The target is L-rhamnose mutarotase from Alphaproteobacteria.

Target sequence: MSQRVCLALDLVDDQELISAYEKWHRVGNVPVEIVKSIADFGVENMEIFRAGNRMFMIMDVADNFSENVKAEADSKNPHVQKWGELMKKFQQPIPAAGPDGTWFPMENIYRLTDHIAYYKDKS

Starting nanobody, numbered sequentially along the chain: DVQLVESGGGLVQAGGSLRLSCAASGFTVDDYNMYWGRQAPGKGREWVSFIKAGSDDTAYASSVKGRFTISRDNAKNTLYLQMNNLKPEDTALYYCAKETVMFGGKFASWGQGTQVTVSS

Predicted structure:
């Protein structure tokens, strides 16, 4: 069984920087070591969506996924560190995350299947 | 190995004060942007306070501004949060966090947290 993690982050609101950010994320432009650093640590899938300068990440993570284990592994991975330095020029925190915030966790406020189950139990 | 260990939480009456500590190992606190955040029961994580790497530049969430003070002791490699005039709504698990890189983007690495409970 996997868990869904949803995060928000902004891009610097500059068309050239946004275009470069998207180019870096096209298939073939992400270093294989970055892809492996994600796939090998319990992230079963990850997608990033953009509207204007606002971004949304959704991940499916395994039940045994640990943010601390992933972060520790990344701190020892020079490819991830180099990629992160590159990403800093494109990214900025959303207002809720504070002045130098990061990918910020989003709260689930509605799940249709919970509502469907509630009404089925009443029948 | 990067580790963040929070301490100093407890039960306190409204109007009281607490000082939280975040002992860091495996990295130098002054080299990274550092945060305090909190999570109240049944609520999402929120940022509380921030201190910029290598400087005294700080920032606070509006709900705590004027009451809380973040600081750093580089000799002890420790981050602090001084909390004054505490209110019941400050009840939460408090975490410190270090800026890090994860998933190809900027992330925070969080400690286990220390519980603060403010009674009315």
């Amino acid at each position: 069984m996997s868990q869904r993690v949803c995060l928000a982050l902004d891009l610097v609101d500059d068309q050239e920087l946004i275009s470069a950010y998207e180019k870096w994320h096209r298939v073939g432009n992400v270093p294989v070591e970055i892809v492996k650093s994600i796939a090998d640590f319990g992230v079963e899938n990850m997608e990033i969506f953009r509207a204007g300068n606002r971004m949304f990440m959704i991940m499916d993570v395994a039940d045994n996924f640990s943010e601390n284990v992933k972060a520790e592994a990344d701190s020892k991975n020079p490819h991830v560190q180099k990629w992160g330095e590159l990403m800093k020029k494109f990214q900025q925190p959303i207002p809720a995350a504070g002045p130098d915030g990061t990918w910020f966790p989003m709260e689930n406020i509605y799940r249709l299947t919970d509502h469907i189950a509630y009404y089925k139990d009443k029948s | 190995d990067v580790q963040l260990v929070e301490s100093g939480g407890g039960l306190v009456q409204a109007g009281g004060s607490l000082r939280l500590s975040c002992a860091a190992s495996g990295f130098t606190v002054d080299d990274y942007n550092m945060y305090w955040g909190r999570q109240a029961p049944g609520k999402g994580r929120e940022w509380v306070s921030f201190i910029k790497a290598g400087s005294d530049d700080t920032a606070y969430a509006s709900s705590v501004k004027g009451r809380f003070t973040i600081s750093r002791d580089n000799a002890k490699n420790t981050l602090y949060l001084q909390m004054n005039n505490l209110k019941p709504e400050d009840t939460a698990l408090y975490y410190c966090a270090k800026e890090t890189v994860m998933f190809g983007g900027k992330f925070a690495s969080w400690g286990q947290g220390t519980q603060v409970t403010v009674s009315s």

Every structure and every judgement of binding here is computed rather than measured.

## Round 1: Phe103→Tyr

With Phe103→Tyr in CDR3, the nanobody is expected to bind about as well as before. Phe103 sits among target Ile38, Val43, Met46, Met59, Phe65 and Lys70, a largely hydrophobic pocket. Tyrosine keeps Met59 and Lys70 and trades the rest for target Leu7 and Met57, so either ring seems to find a home. The starting sequence remains the working design.

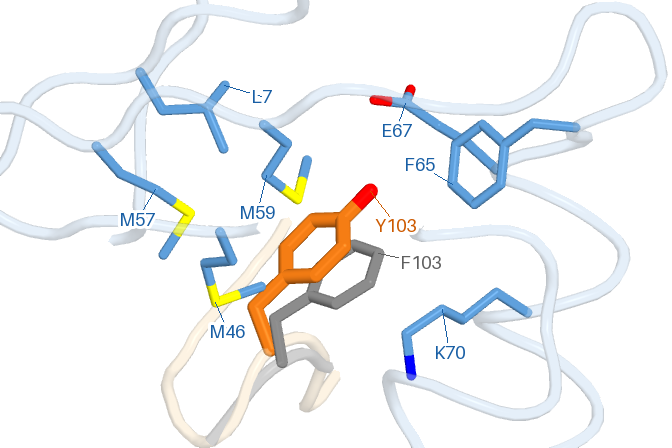
Phe103→Tyr near target Leu7, Met57, Met59 and Lys70, with the old side chain gray, the new one orange and target residues blue. Here and below, any dashes link polar atoms that lie close in one sampled model; the description keeps to bonds found in a majority of the models.

## Round 2: Phe107→Ile

Phe107→Ile, also in CDR3, is expected to give a weaker binder. Phe107 rests against target Leu7 and Trp103, whereas the variant cannot be placed reliably. Isoleucine is hydrophobic too, so the ring's size or flatness may matter. Phe107 stays.

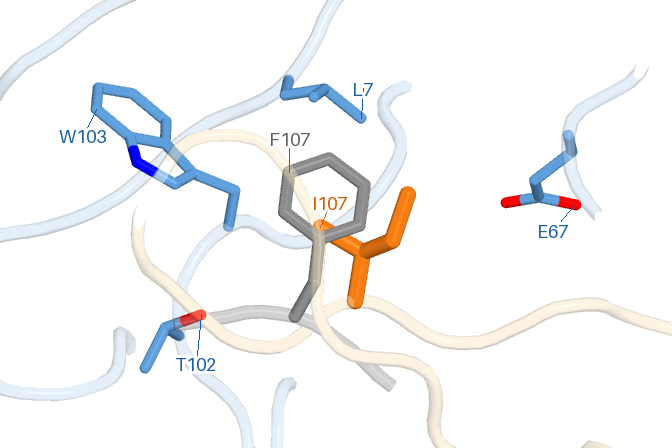
Phe107→Ile beside target Leu7 and Trp103.

## Round 3: Gly104→Gln and Ala108→Tyr

Together, the CDR3 edits Gly104→Gln and Ala108→Tyr are expected to make a stronger binder. Gly104 only grazes target Trp83 and Met87. Glutamine reaches target Ile38, Ile48 and Met57 and hydrogen-bonds to Trp83, while its backbone bonds to target Gln91. Tyr108 turns alanine's faint touch on target Thr102 into packing. Both plausibly fill empty space, though this round cannot divide the credit. Both enter the working design.

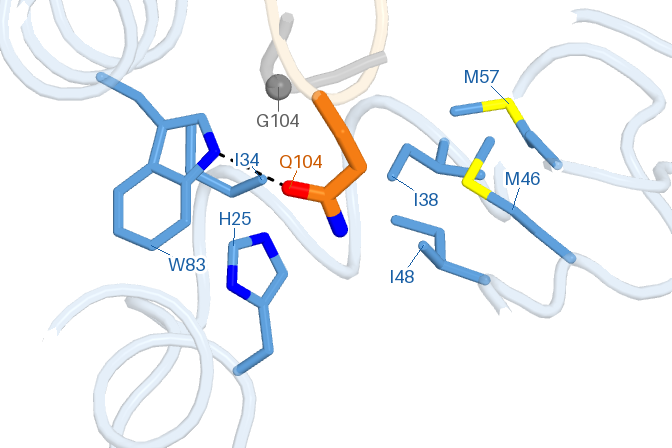
Gly104→Gln among target Ile38, Ile48, Met57 and Trp83.

## Round 4: Gly105→Asp and Ser109→Arg

Gly105→Asp and Ser109→Arg in CDR3 yield what is expected to be a much weaker binder. Gly105 skims target Met87, Gln91 and Trp103, and Ser109 brushes target Asn68. The variant has no trustworthy placement. Added bulk or charge at either site could be responsible, and neither edit is kept.

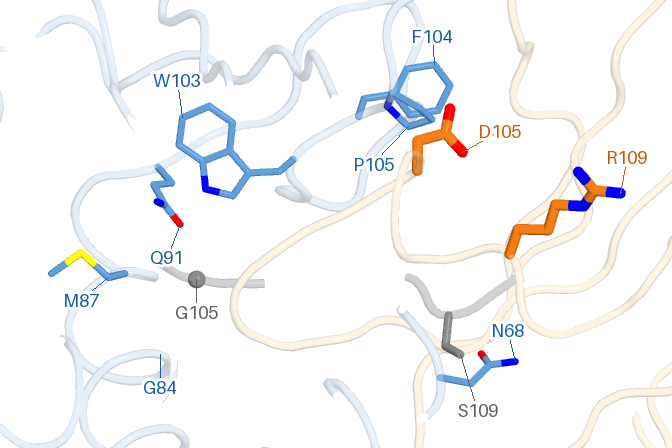
Gly105→Asp and Ser109→Arg, overlaid on the earlier design's pose, near target Asn68, Met87, Gln91 and Trp103.

## Round 5: Thr100→Val

Thr100→Val in CDR3 leaves expected binding about the same. Replacing a hydroxyl with a methyl firms up a marginal contact with target Ala71, and binder Lys106 picks up target Lys88. These additions bring no clear benefit, so the working design keeps Thr100.

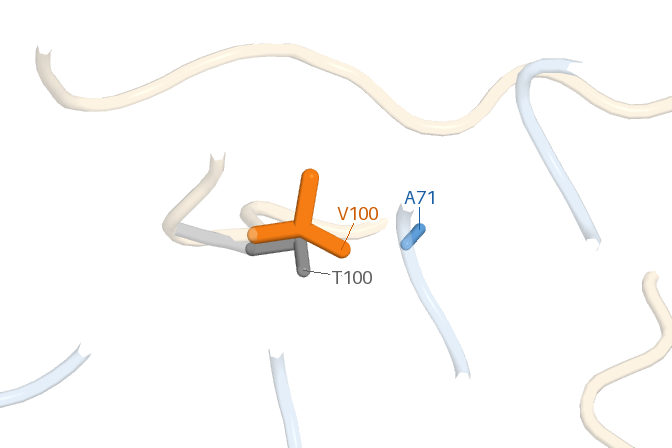
Thr100→Val next to target Ala71.

## Round 6: Phe103→Tyr and Phe107→Ile

Combining Phe103→Tyr with Phe107→Ile is expected to produce a weaker binder. In the working design, Phe103 occupies its pocket and Phe107 lies against target Leu7, Met57 and Trp103; the variant's contacts are uncertain. The earlier single edits point to isoleucine as the likelier cause. Both phenylalanines remain.

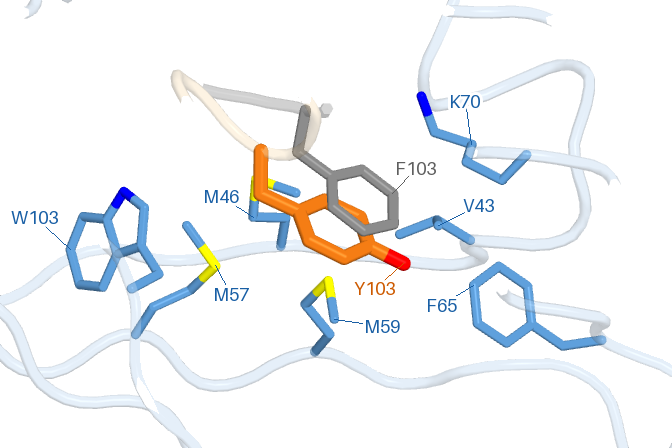
Phe103→Tyr among target Val43, Met46, Met59 and Phe65.

## Round 7: Phe107→Tyr

The Phe107→Tyr variant is expected to be a comparable binder. The ring stays on target Trp103 but exchanges Leu7 and Met57 for packing and a hydrogen bond with target Glu67. Elsewhere, backbone hydrogen bonds appear while binder Phe50 and Phe103 lose packing. Gains and losses seem to cancel, and the edit is set aside.

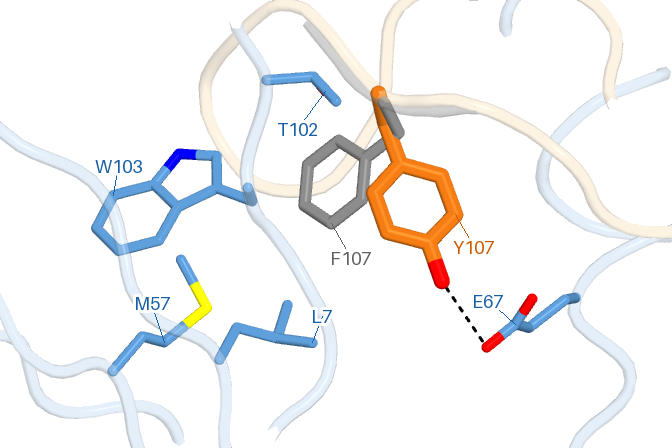
Phe107→Tyr with target Leu7, Met57, Glu67 and Trp103.

## Round 8: Phe107→Arg

After Phe107→Arg, the nanobody is expected to be a much weaker binder. No dependable complex emerges. A flexible, positively charged side chain probably suits the nonpolar surface of target Leu7, Met57 and Trp103 poorly. The working design is unchanged.

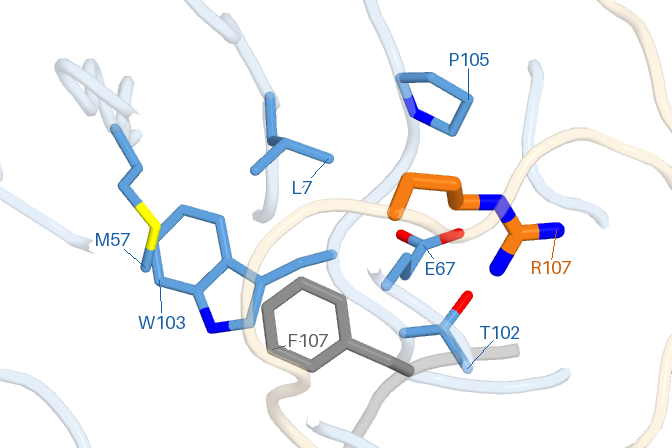
Phe107→Arg, overlaid on the earlier design's pose, near target Leu7, Met57 and Trp103.

## Round 9: Phe107→Glu

Phe107→Glu is also expected to give a much weaker binder. Again the variant cannot be positioned with confidence. Since both charges fare worse than isoleucine and tyrosine is tolerated, the patch around target Trp103 appears to prefer an uncharged aromatic ring. Phe107 is retained.

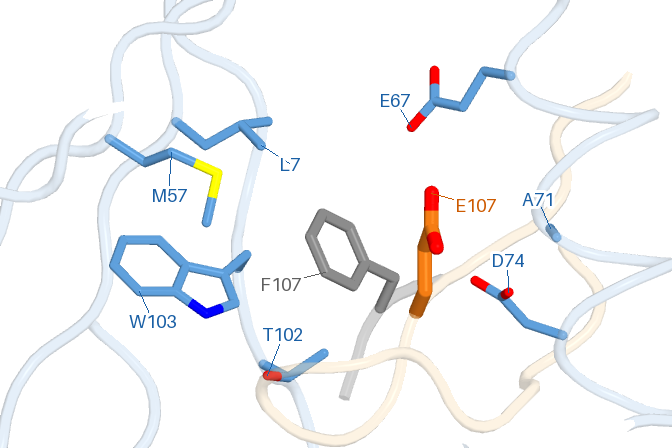
Phe107→Glu near target Leu7, Met57, Glu67 and Trp103.

## Round 10: Phe103→Arg

With Phe103→Arg, a much weaker binder is expected. Phenylalanine nestles against target Ile38, Met46, Phe65 and their neighbours, while the arginine variant has no reliable binding geometry. The cost of burying a charge in this greasy pocket is a likely reason. The edit is dropped.

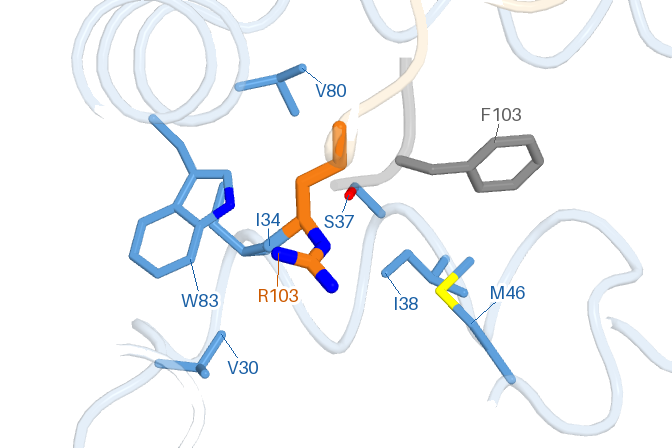
Phe103→Arg near target Ile34, Ile38, Met46 and Trp83.

## Round 11: Phe50→Lys

Phe50→Lys in CDR2 makes little difference to expected binding. The ring's contact with target Pro99 gives way to a salt bridge with target Asp100, but binder Lys106 loses its own bridge to that aspartate. One ion pair apparently just replaces another, and Phe50 stays.

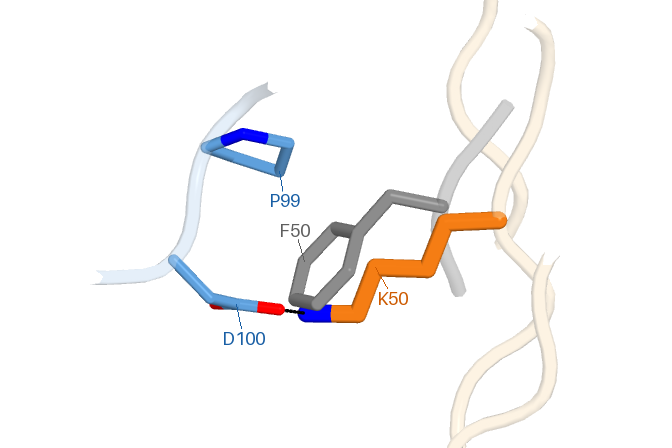
Phe50→Lys beside target Pro99 and Asp100.

## Round 12: Tyr108→Leu

The CDR3 edit Tyr108→Leu is expected to make a stronger binder. Tyrosine packs only against target Thr102, whereas leucine also reaches target Phe104, a natural partner for an aliphatic side chain. Binder Tyr35, Glu99 and Lys106 gain packing too, suggesting a closer overall fit. Leu108 joins the working design.

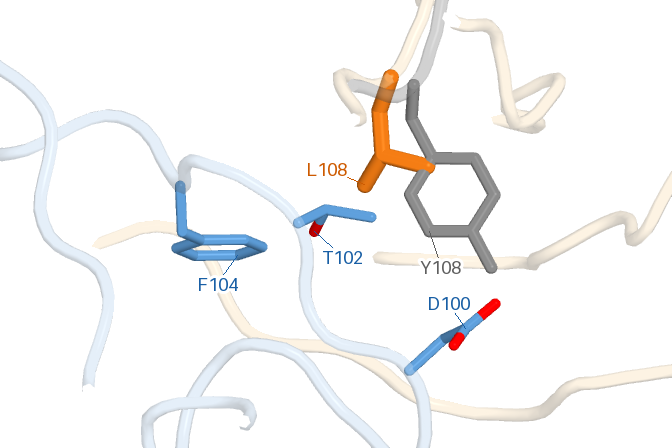
Tyr108→Leu with target Thr102 and Phe104.

## Round 13: Leu108→Thr

The Leu108→Thr variant is expected to be a much weaker binder, and its placement is unresolved. Threonine is shorter, more polar and branched at the β-carbon, any of which might spoil the fit against target Thr102 and Phe104. Leucine is kept.

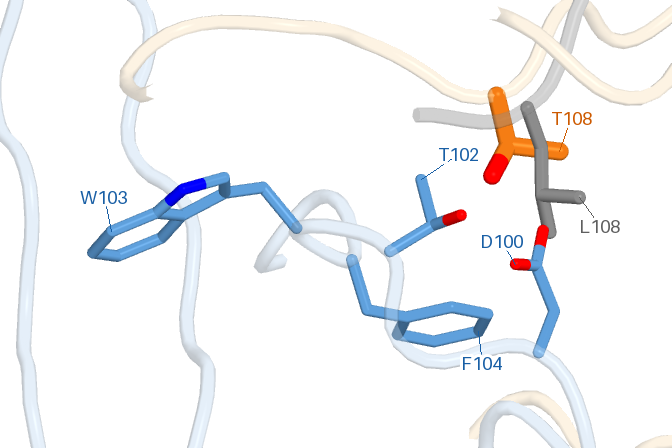
Leu108→Thr near target Thr102, Trp103 and Phe104.

## Round 14: Phe50→Tyr

Phe50→Tyr is expected to give a binder of similar strength. Tyrosine preserves the contact with target Pro99 and adds packing and a hydrogen bond to target Asp100. As in round 11, binder Lys106 loses its salt bridge there, which may offset the gain. The working design keeps Phe50.

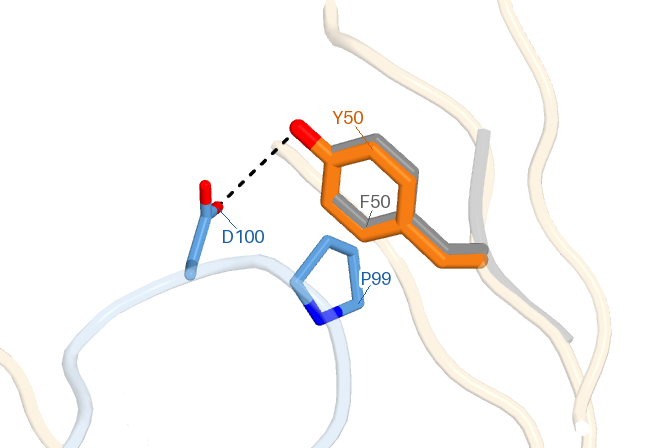
Phe50→Tyr beside target Pro99 and Asp100.

## Round 15: Phe50→Val and Glu99→Tyr

Pairing Phe50→Val in CDR2 with Glu99→Tyr in CDR3 is expected to give a much weaker binder. Phe50 leans on target Pro99, and Glu99 touches target Thr102 while lying close to the negative charge of target Asp100. Removing that repulsion looks attractive, yet no credible complex results. Either the lost ring or the added bulk might be the cause, and neither edit is adopted.

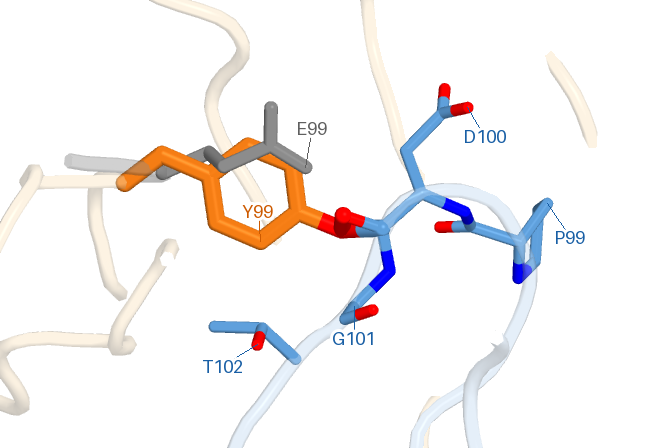
Glu99→Tyr near target Pro99, Asp100 and Thr102.

## Round 16: Leu108→Ile

With Leu108→Ile, the nanobody is expected to be a much weaker binder. There is no reliable model of how isoleucine meets target Thr102 and Phe104. It matches leucine in size and hydrophobicity but shares threonine's β-branch, which alanine, tyrosine and leucine all lack. Branching beside the backbone may therefore be the problem. Leu108 stays.

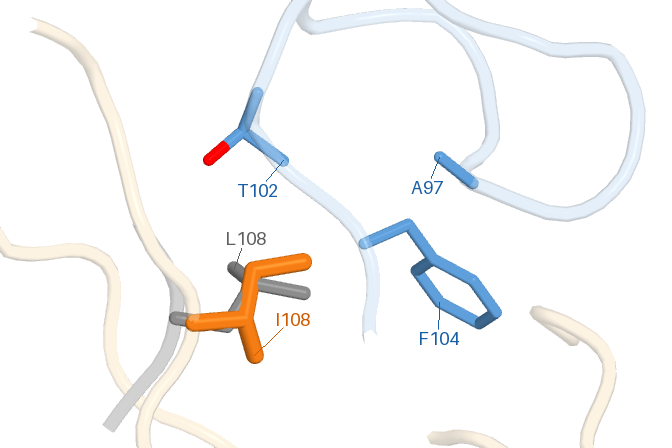
Leu108→Ile with target Ala97, Thr102 and Phe104.

## Round 17: Met102→Ser

Met102→Ser in CDR3 is expected to yield a stronger binder. Methionine lies against target Lys70 and Ala71; serine instead touches target Asp74 and hydrogen-bonds to it, a good match of hydroxyl and carboxylate. Binder Val101 leaves target Val80, gaining Gly84 and a backbone hydrogen bond to Gln81, while binder Phe103 exchanges target Val43 and Met59 for Met57. The benefit may come from the new bond, the resettled loop or both. Ser102 is carried forward.

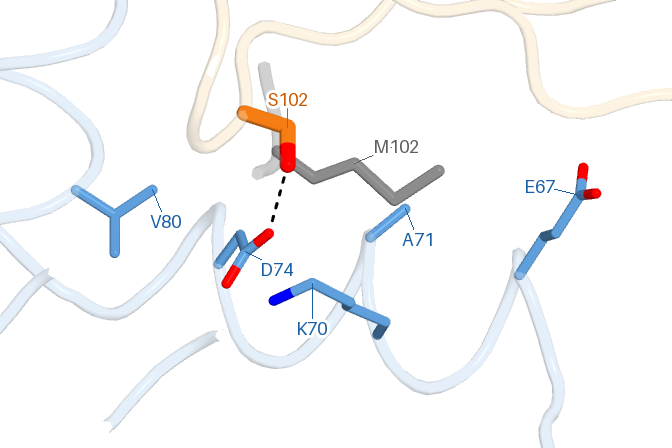
Met102→Ser near target Lys70, Ala71 and Asp74.

## Round 18: Gln104→Gly

The reversion Gln104→Gly is expected to make a weaker binder. In the working design, glutamine hydrogen-bonds to target Tyr21 and His25 and packs against His25, Ile48, Met57, Met87 and Trp103. Glycine retains only a backbone bond to target Gln91, and binder Val101 loses its hold on target Gln81 and Gly84. This single edit supports a contribution from glutamine itself, which round 3 could not isolate. Gln104 is kept.

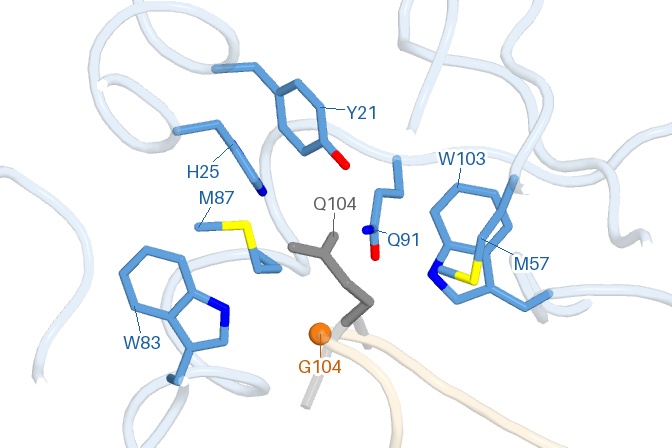
Gln104→Gly among target Tyr21, His25, Met57, Gln91 and Trp103.

## The resulting design

The best design, from round 17, carries Met102→Ser, Gly104→Gln and Ala108→Leu. It is expected to be a much stronger binder than the starting nanobody, although confidence in its modelled interface is only moderate.

Final sequence: DVQLVESGGGLVQAGGSLRLSCAASGFTVDDYNMYWGRQAPGKGREWVSFIKAGSDDTAYASSVKGRFTISRDNAKNTLYLQMNNLKPEDTALYYCAKETVSFQGKFLSWGQGTQVTVSS

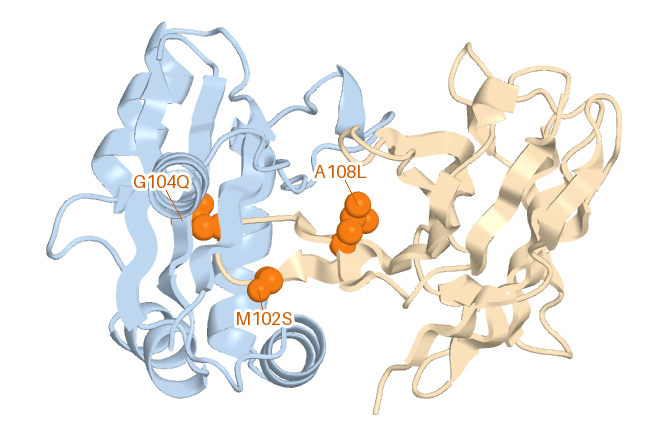
The final complex, with the target pale blue, the binder pale orange and the changed side chains Ser102, Gln104 and Leu108 as orange spheres.

## What this target wants

The predictions favor an interface carried by CDR3. Binder positions 103 and 107 suit aromatic rings, the first in the pocket around target Ile38 and Met46, the second against target Leu7, Met57 and Trp103. Position 104 benefits from glutamine, long enough to pack and polar enough to bond to target Tyr21 and His25. At 102, serine's small hydroxyl side chain suits target Asp74, and at 108, leucine fits against target Thr102 and Phe104.

Binder Asn33, Trp47, Phe50 and Lys106 support this core along the target stretch from Ala96 to Trp103. Position 50 accepts phenylalanine, tyrosine or lysine, but bonding from there to target Asp100 brings no predicted gain.

The predictions disfavor arginine at binder position 103, either charge or isoleucine at 107, glycine at 104 and β-branched residues at 108. They also argue against Gly105→Asp with Ser109→Arg, and Phe50→Val with Glu99→Tyr, though these edits are judged only as pairs.